The surface this nanobody covered on its target, an Xcc1710-like domain-containing protein from Pseudomonadota, consisted of an exposed β-strand, neighboring helices and a patch of charged loops.

Target sequence: MKLTDDGITGANLVHSYARGQVRVAGEVIRGSCLISRDRLVRAWRPRSIAQLTEEDFEAVLALEPEIVVLGSGADQQFPDSRLLATLMSRGIGCEVMETGAACRTYNVLVSEDRRVVAALLLEDDEES

Starting nanobody: QVQLVESGGGLVQAGGSLRLSCAASGFISRIFLMRWYRQAPGKEREWVAAIGVLVGGTYYADSVKGRFTISRDNAKNTVYLQMNSLKPEDTAVYYCNVKAPLNRRSSADYWGQGTQVTVSA

Predicted complex (target, then binder):
């Protein structure tokens, strides 16, 4: 049921997270993705923290976040500090955590009407 | 209505330490990110460190990594910058910055007035 004035009005919520996939808005996404209140980017390029580049963060910035919740995979892993410096210099918060925690944190923030992007790194499907 | 007050600056000899504080007051809404910047005479303001308010992740510019430590007191909306092994090139006015909600769909950057740090040879 969609309620227009209860403070939860059609936002993309992560319904479940499992190895190599995430369920959001009735859809299963396999592979790394970006999720915001009203956008899904289903094919985010990097598969791991080690693969992140400045270009990958341009896709994140295009969603105009005030805060990015970066899910680094099964374990918390921090990206190169120079990549995070780009976000920090633009005043965009970035919290790094394992992907399951990122999904939960994203749901809280988006439900509070905050401009949050979940940038989720997901493990390869072949590991299921 | 958001005010930031830095403190803890001063004159110190190279190799010494200082601890800066930035207290935020007048806030109505939660803060996501607290940052330190610095500006040396004749140079552009540069980012120094940041701390996330949710998980508390800490981030540093390469020039201070290993020497500076940022921390926060969530109950007081206060962030600290512990500066160790200070060098003359750390001499600058240090500013804190927060990003706080302005309304449901926007946020604003708020800056303190700065605190001077001078490191003598």

All structures and outcomes here were computed rather than measured, with each effect judged by comparing predicted interfaces. Numbering runs sequentially along each chain, not by an antibody scheme.

At the start, the binder's CDR2 made backbone hydrogen bonds to Glu95 on the target's strand. Its Leu33, Trp47 and Tyr59 gathered around the target's helical Met88, while CDR3 reached the loop residues Gly91 and Asp113 to Arg115. Every swap below is in the binder.

## Variant 1: L54Q

L54Q ranked worse than the starting design. In CDR2, Leu54 had rested against the target's Glu95 and hydrogen-bonded to it through the backbone. With glutamine, the complex could not be modelled reliably. Glutamine retains the backbone groups, so the likely problem was a polar side chain in a partly hydrophobic spot.

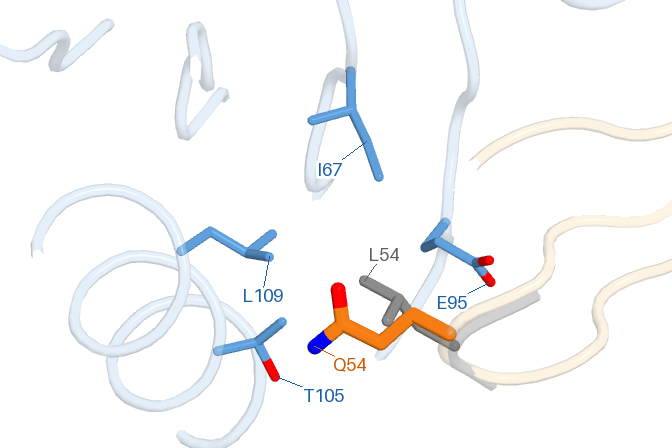
L54Q laid onto the earlier pose near Ile67, Glu95, Thr105 and Leu109, with the old side chain gray, the new one orange and target residues blue. The close-ups each come from a single predicted structure, whose polar contacts are dashed; a bond that most other predictions lack is treated as absent in the text.

## Variant 2: P101I

Swapping in P101I also gave a worse ranking. Pro101 in CDR3 had leaned on the target's Arg114, and the isoleucine version had no dependable pose. A side chain that branches next to the backbone may fit this bend of the loop poorly.

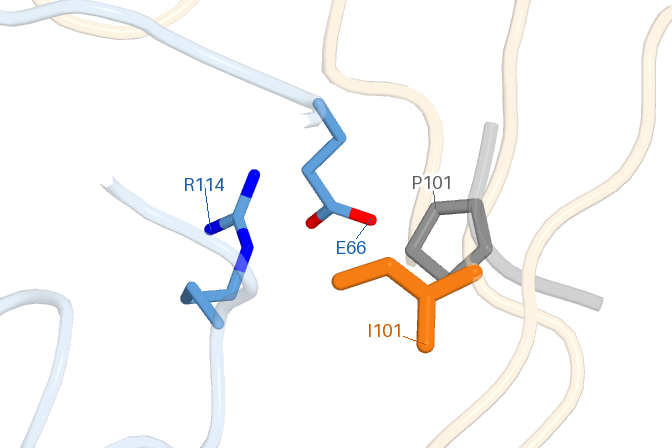
P101I beside the target's Glu66 and Arg114.

## Variant 3: R35Q+V55R

The pair R35Q+V55R ranked worse. Arg35 in CDR1 had hydrogen-bonded to the backbone of the target's Met88, and Val55 in CDR2 had met Glu95 through both packing and a backbone bond. Arginine near a glutamate sounds attractive, but the prediction left the binder's placement uncertain, and neither swap can be blamed individually.

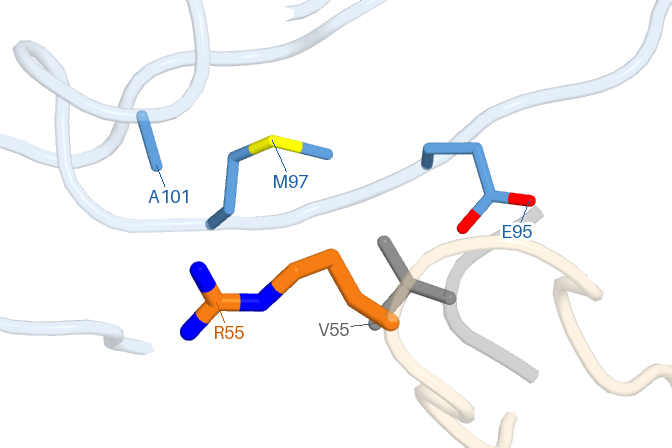
V55R with the target's Glu95, Met97 and Ala101.

## Variant 4: G56H

G56H left the ranking about where it was and was not kept. Gly56 in CDR2 only grazed the target's Glu95, as did the histidine. The ring apparently had room but found nothing useful to touch.

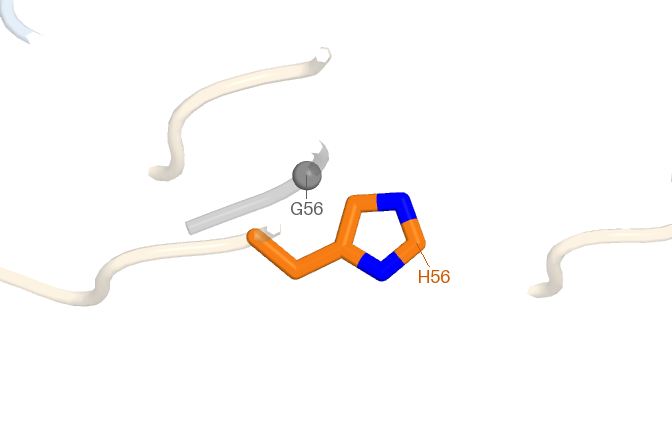
G56H, with no target residue close enough to be drawn.

## Variant 5: G52K

With G52K, the design ranked far worse. Gly52 in CDR2 had also made only marginal contact with the target's Glu95, yet lysine left no trustworthy pose. The glycine may provide clearance or a backbone shape the loop needs, so few contacts need not mean free space.

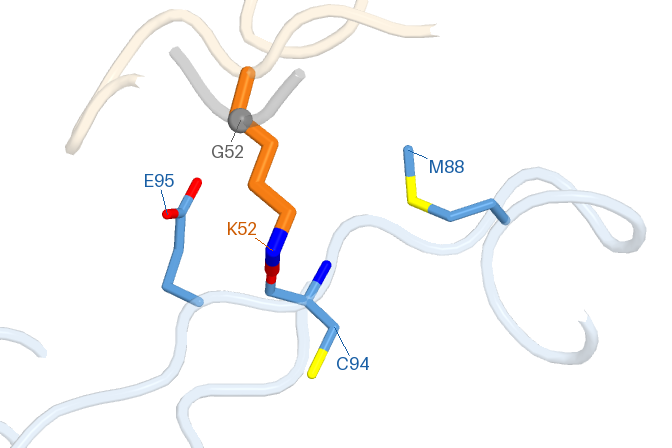
G52K near the target's Met88, Cys94 and Glu95.

## Variant 6: L54Y

L54Y ranked level with the starting design, which stayed in place. Tyrosine preserved leucine's backbone bond and packing at the target's Glu95 and also reached Leu109. The site evidently accepted a ring, though the added contact brought no net benefit.

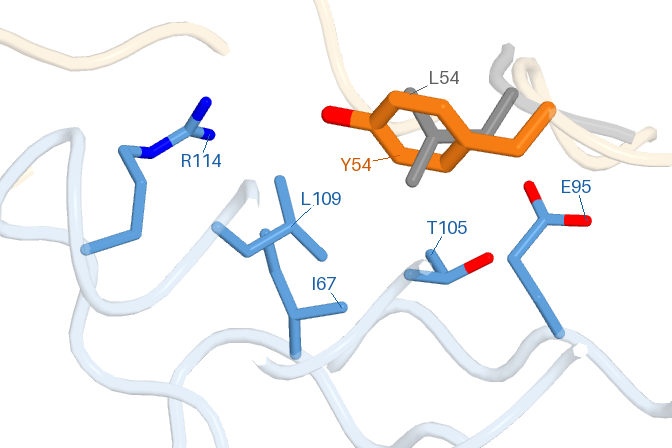
L54Y among the target's Ile67, Glu95, Thr105, Leu109 and Arg114.

## Variant 7: F32V

F32V made little difference to the ranking and was dropped. Phe32 in CDR1 had lain against the target's Glu66 and Arg114, whereas valine touched Glu66 and Ile67. The binder's Tyr59 gained packing and a hydrogen bond at the target's Val96, and its Lys99 gained a bond to the Gly91 backbone. Gains and losses may have cancelled.

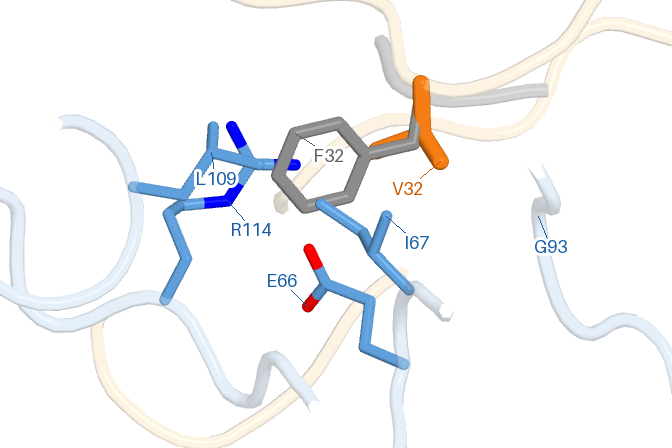
F32V with the target's Glu66, Ile67, Gly93, Leu109 and Arg114.

## Variant 8: R35K+G56T

Together, R35K+G56T ranked far worse, and no reliable complex emerged. Lysine keeps the charge of Arg35 but might not reproduce its bond to the target's Met88 backbone. Branched threonine might strain CDR2 at Gly56, where histidine had been tolerated. Either could be responsible.

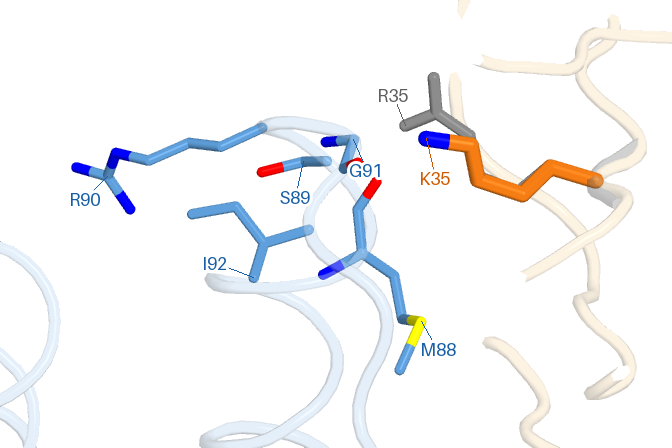
R35K laid onto the earlier pose, beside target residues Met88 through Ile92.

## Variant 9: L33F

L33F ranked far better and became the best design so far. Leu33 in CDR1 had touched the target's Met88, Gly91 and Gly93, while phenylalanine lay along Gly93, Cys94 and Glu95. A glycine leaves a strand's backbone exposed, which plausibly suits a flat ring.

The surrounding contacts shifted too. The binder's Tyr37 and Tyr59 gained hydrogen bonds to the backbones of Met88 and Val96, respectively, and Trp47 reached Leu84. Its Arg30 no longer sat close to the like-charged Arg114 of the target. In exchange, Phe32 lost contact with Glu66, and Arg35 lost its bond to Met88.

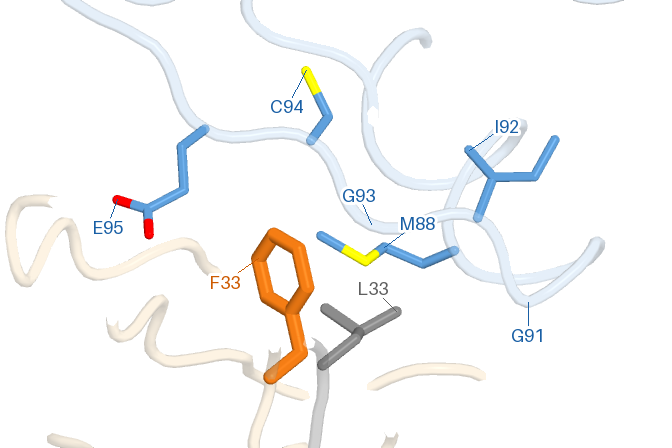
L33F with the target's Met88 and residues Gly91 through Glu95.

## Variant 10: L54I

Adding L54I to the Phe33 design left the ranking essentially unchanged, so leucine stayed. Leu54 had by now been touching the target's Glu95 and Leu109. Isoleucine kept the backbone bond to Glu95 but leaned on Thr105 instead, while the binder's Phe32 picked up Leu109. It looked like an even trade between similar hydrophobic side chains.

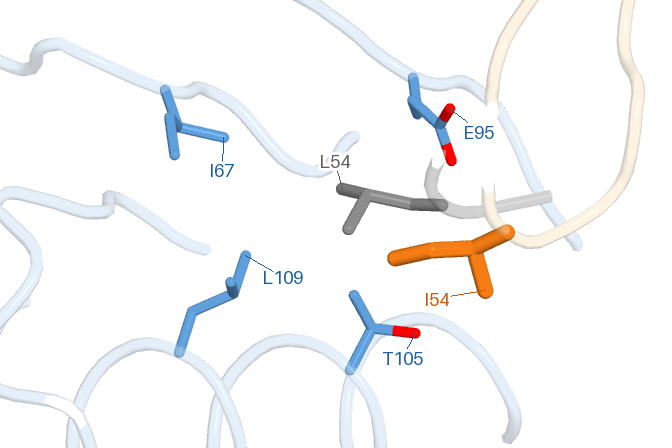
L54I near the target's Ile67, Glu95, Thr105 and Leu109.

## Variant 11: P101Y

P101Y ranked better and was carried forward alongside L33F. In the Phe33 design, Pro101 only brushed the target's Arg114, but tyrosine settled against it. An aromatic face can pair well with arginine's flat, charged group, something isoleucine could not offer.

In CDR2, Leu54 gained contact with the target's Ile67, Val55 packed against Glu95, and Gly57 formed a backbone bond to Glu95. The binder's Arg105 lost its backbone bond to Arg115.

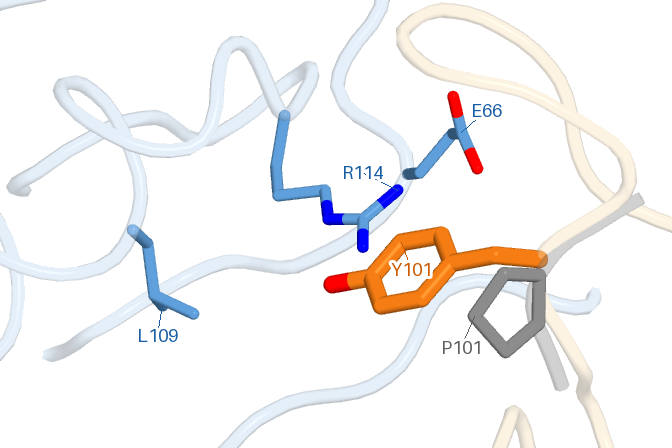
P101Y with the target's Glu66, Leu109 and Arg114.

## Variant 12: R35N+L54F

The combination R35N+L54F ranked better again, and both swaps joined the best design so far. Phe54 kept leucine's contacts with the target's Ile67, Glu95 and Leu109, including the backbone bond, and added Thr105. Arg35 had rested against the target's Met88 and Gly91, whereas asparagine scarcely reached Met88. The binder's Lys99 gained packing with Gly91, and its Ala50 lost Met88.

The ring may have filled its hydrophobic site more fully, or the shorter residue at 35 may have made room for Lys99. Neither swap was tested alone, so the credit belongs to the pair.

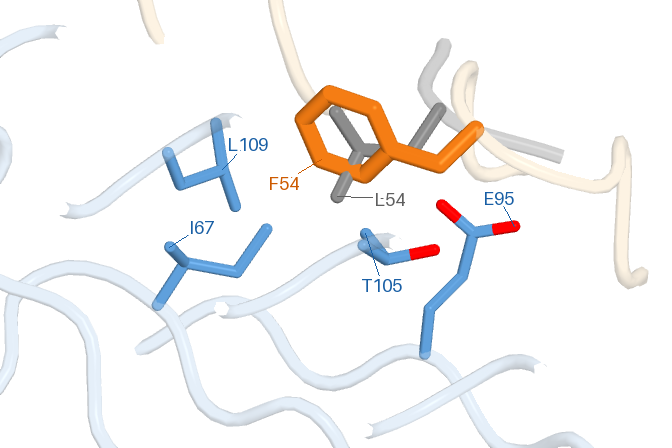
L54F among the target's Ile67, Glu95, Thr105 and Leu109.

## Variant 13: F54N+G57N

F54N+G57N ranked far worse than the best design so far, with no credible pose. It replaced the ring that had spanned the target's Ile67, Glu95, Thr105 and Leu109, along with the glycine whose backbone bonded to Glu95. A polar residue at 54 recalls the glutamine result, but this pair cannot show what each swap cost.

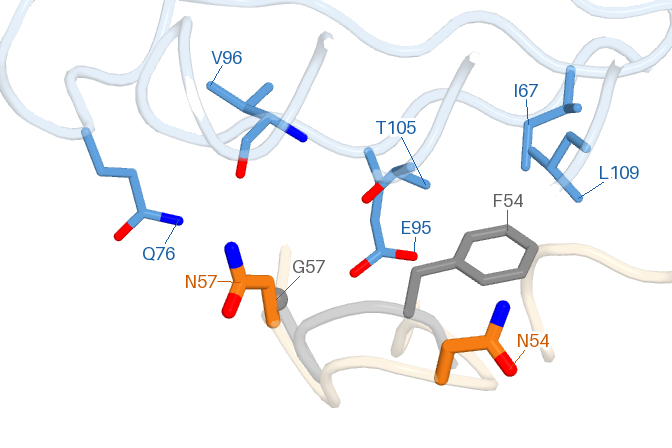
F54N+G57N laid onto the earlier pose, with the target's Ile67, Gln76, Glu95, Val96, Thr105 and Leu109.

## Variant 14: G57F

The ranking was also far worse for G57F. Gly57 had contributed a backbone bond to the target's Glu95, and with phenylalanine the binder could not be placed with confidence. A side chain here probably hinders the close approach of CDR2 to the strand.

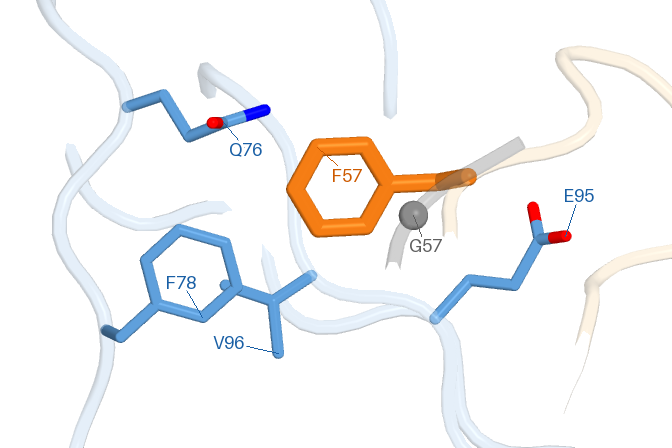
G57F near the target's Gln76, Phe78, Glu95 and Val96.

## Variant 15: G57N

On its own, G57N ranked far worse. Asparagine hydrogen-bonded to the target's Gln76 and the Val96 backbone and touched Phe78, while the binder's Phe33 gained contact with Glu95. However, position 57 lost its backbone bond to Glu95, and the binder's Tyr60 lost one to Ser81. The new contacts apparently could not replace the geometry glycine allowed. This swap alone could also account for the poor showing of F54N+G57N.

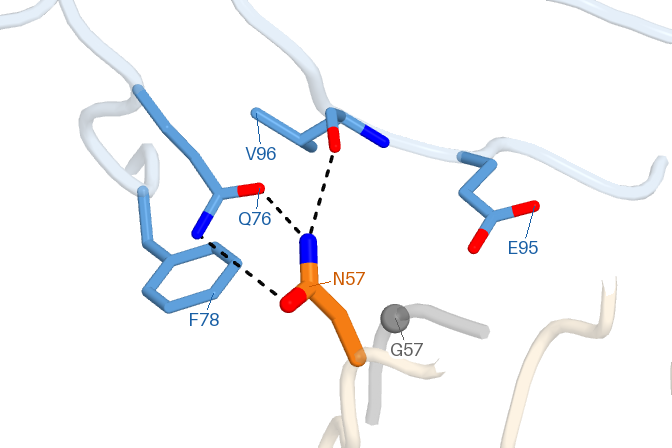
G57N with the target's Gln76, Phe78, Glu95 and Val96.

## Variant 16: K99V

K99V came out far worse in the ranking. Lys99 in CDR3 had lain against the target's Gly91 and Ile92 and hydrogen-bonded to the Gly91 backbone. Valine has neither the reach nor a side-chain donor, which may explain why no convincing pose was found.

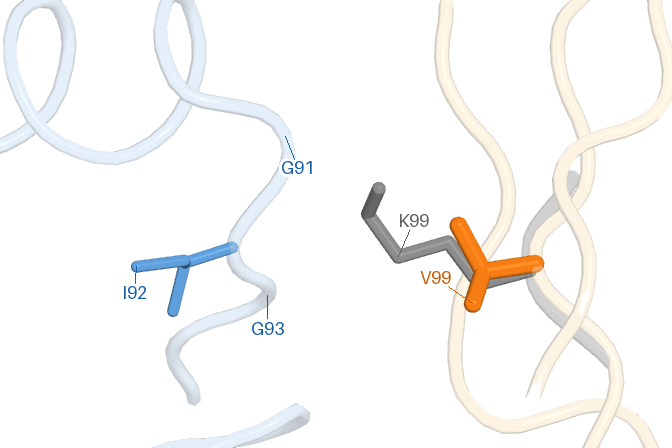
K99V laid onto the earlier pose near the target's Gly91, Ile92 and Gly93.

## Variant 17: K99Y

K99Y likewise ranked far worse and yielded no dependable complex. Tyrosine is long and can donate a hydrogen bond, but it is rigid and uncharged. Taken with valine, this suggests that the target's Gly91 and Ile92 suit a slender, flexible chain ending in a positive charge.

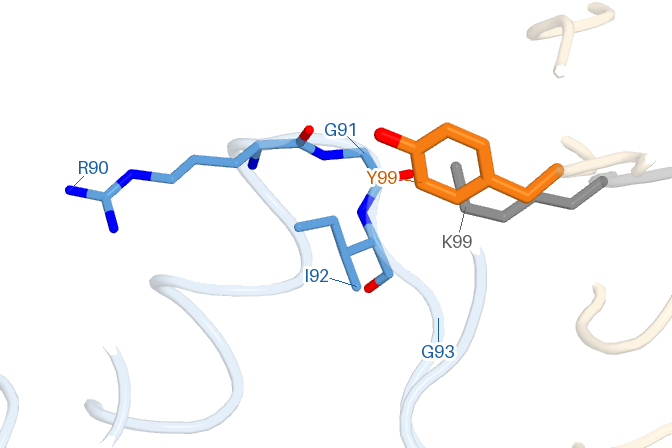
K99Y laid onto the earlier pose beside the target's Arg90, Gly91, Ile92 and Gly93.

## What this target wants

The best design overall was variant 12, carrying L33F+R35N+L54F+P101Y. It ranked far better than the start and had a confidently predicted interface.

Final nanobody: QVQLVESGGGLVQAGGSLRLSCAASGFISRIFFMNWYRQAPGKEREWVAAIGVFVGGTYYADSVKGRFTISRDNAKNTVYLQMNSLKPEDTAVYYCNVKAYLNRRSSADYWGQGTQVTVSA

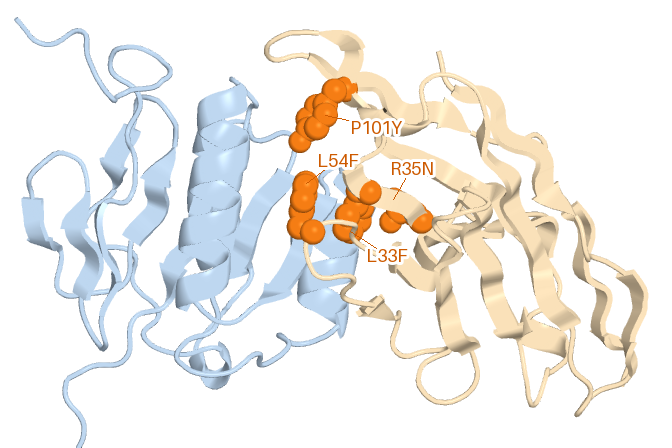
The final complex, with the target pale blue, the binder pale orange and the side chains that differ from the start as orange spheres.

The predictions favor a binder whose CDR2 backbone, from Val53 to Gly57, hydrogen-bonds to the target's Glu95, with aromatic side chains around that anchor. The clearest gain came from Phe33, which ended up over the target's Met88, Gly93 and Cys94. Tyr101 against the target's Arg114 also helped. Position 54 suited a hydrophobic or aromatic residue facing the target's Ile67, Thr105 and Leu109, although Phe54 improved the ranking only in company with Asn35.

They also favor keeping Lys99 at the target's Gly91 backbone, and glycine at 52 and 57. The binder's Tyr37, Trp47 and Tyr59 covered the target's Met88, Ala85, Leu84 and Phe78 region, and its Arg104 and Arg105 formed salt bridges with Asp113, but none of these was varied. Positions 32 and 56 each tolerated a swap without benefit.

The changes to avoid, on these predictions, are small or flexible polar amides at 54, isoleucine at 101, valine or tyrosine at 99, and added bulk at 52 or 57, even when the new side chain makes contacts of its own.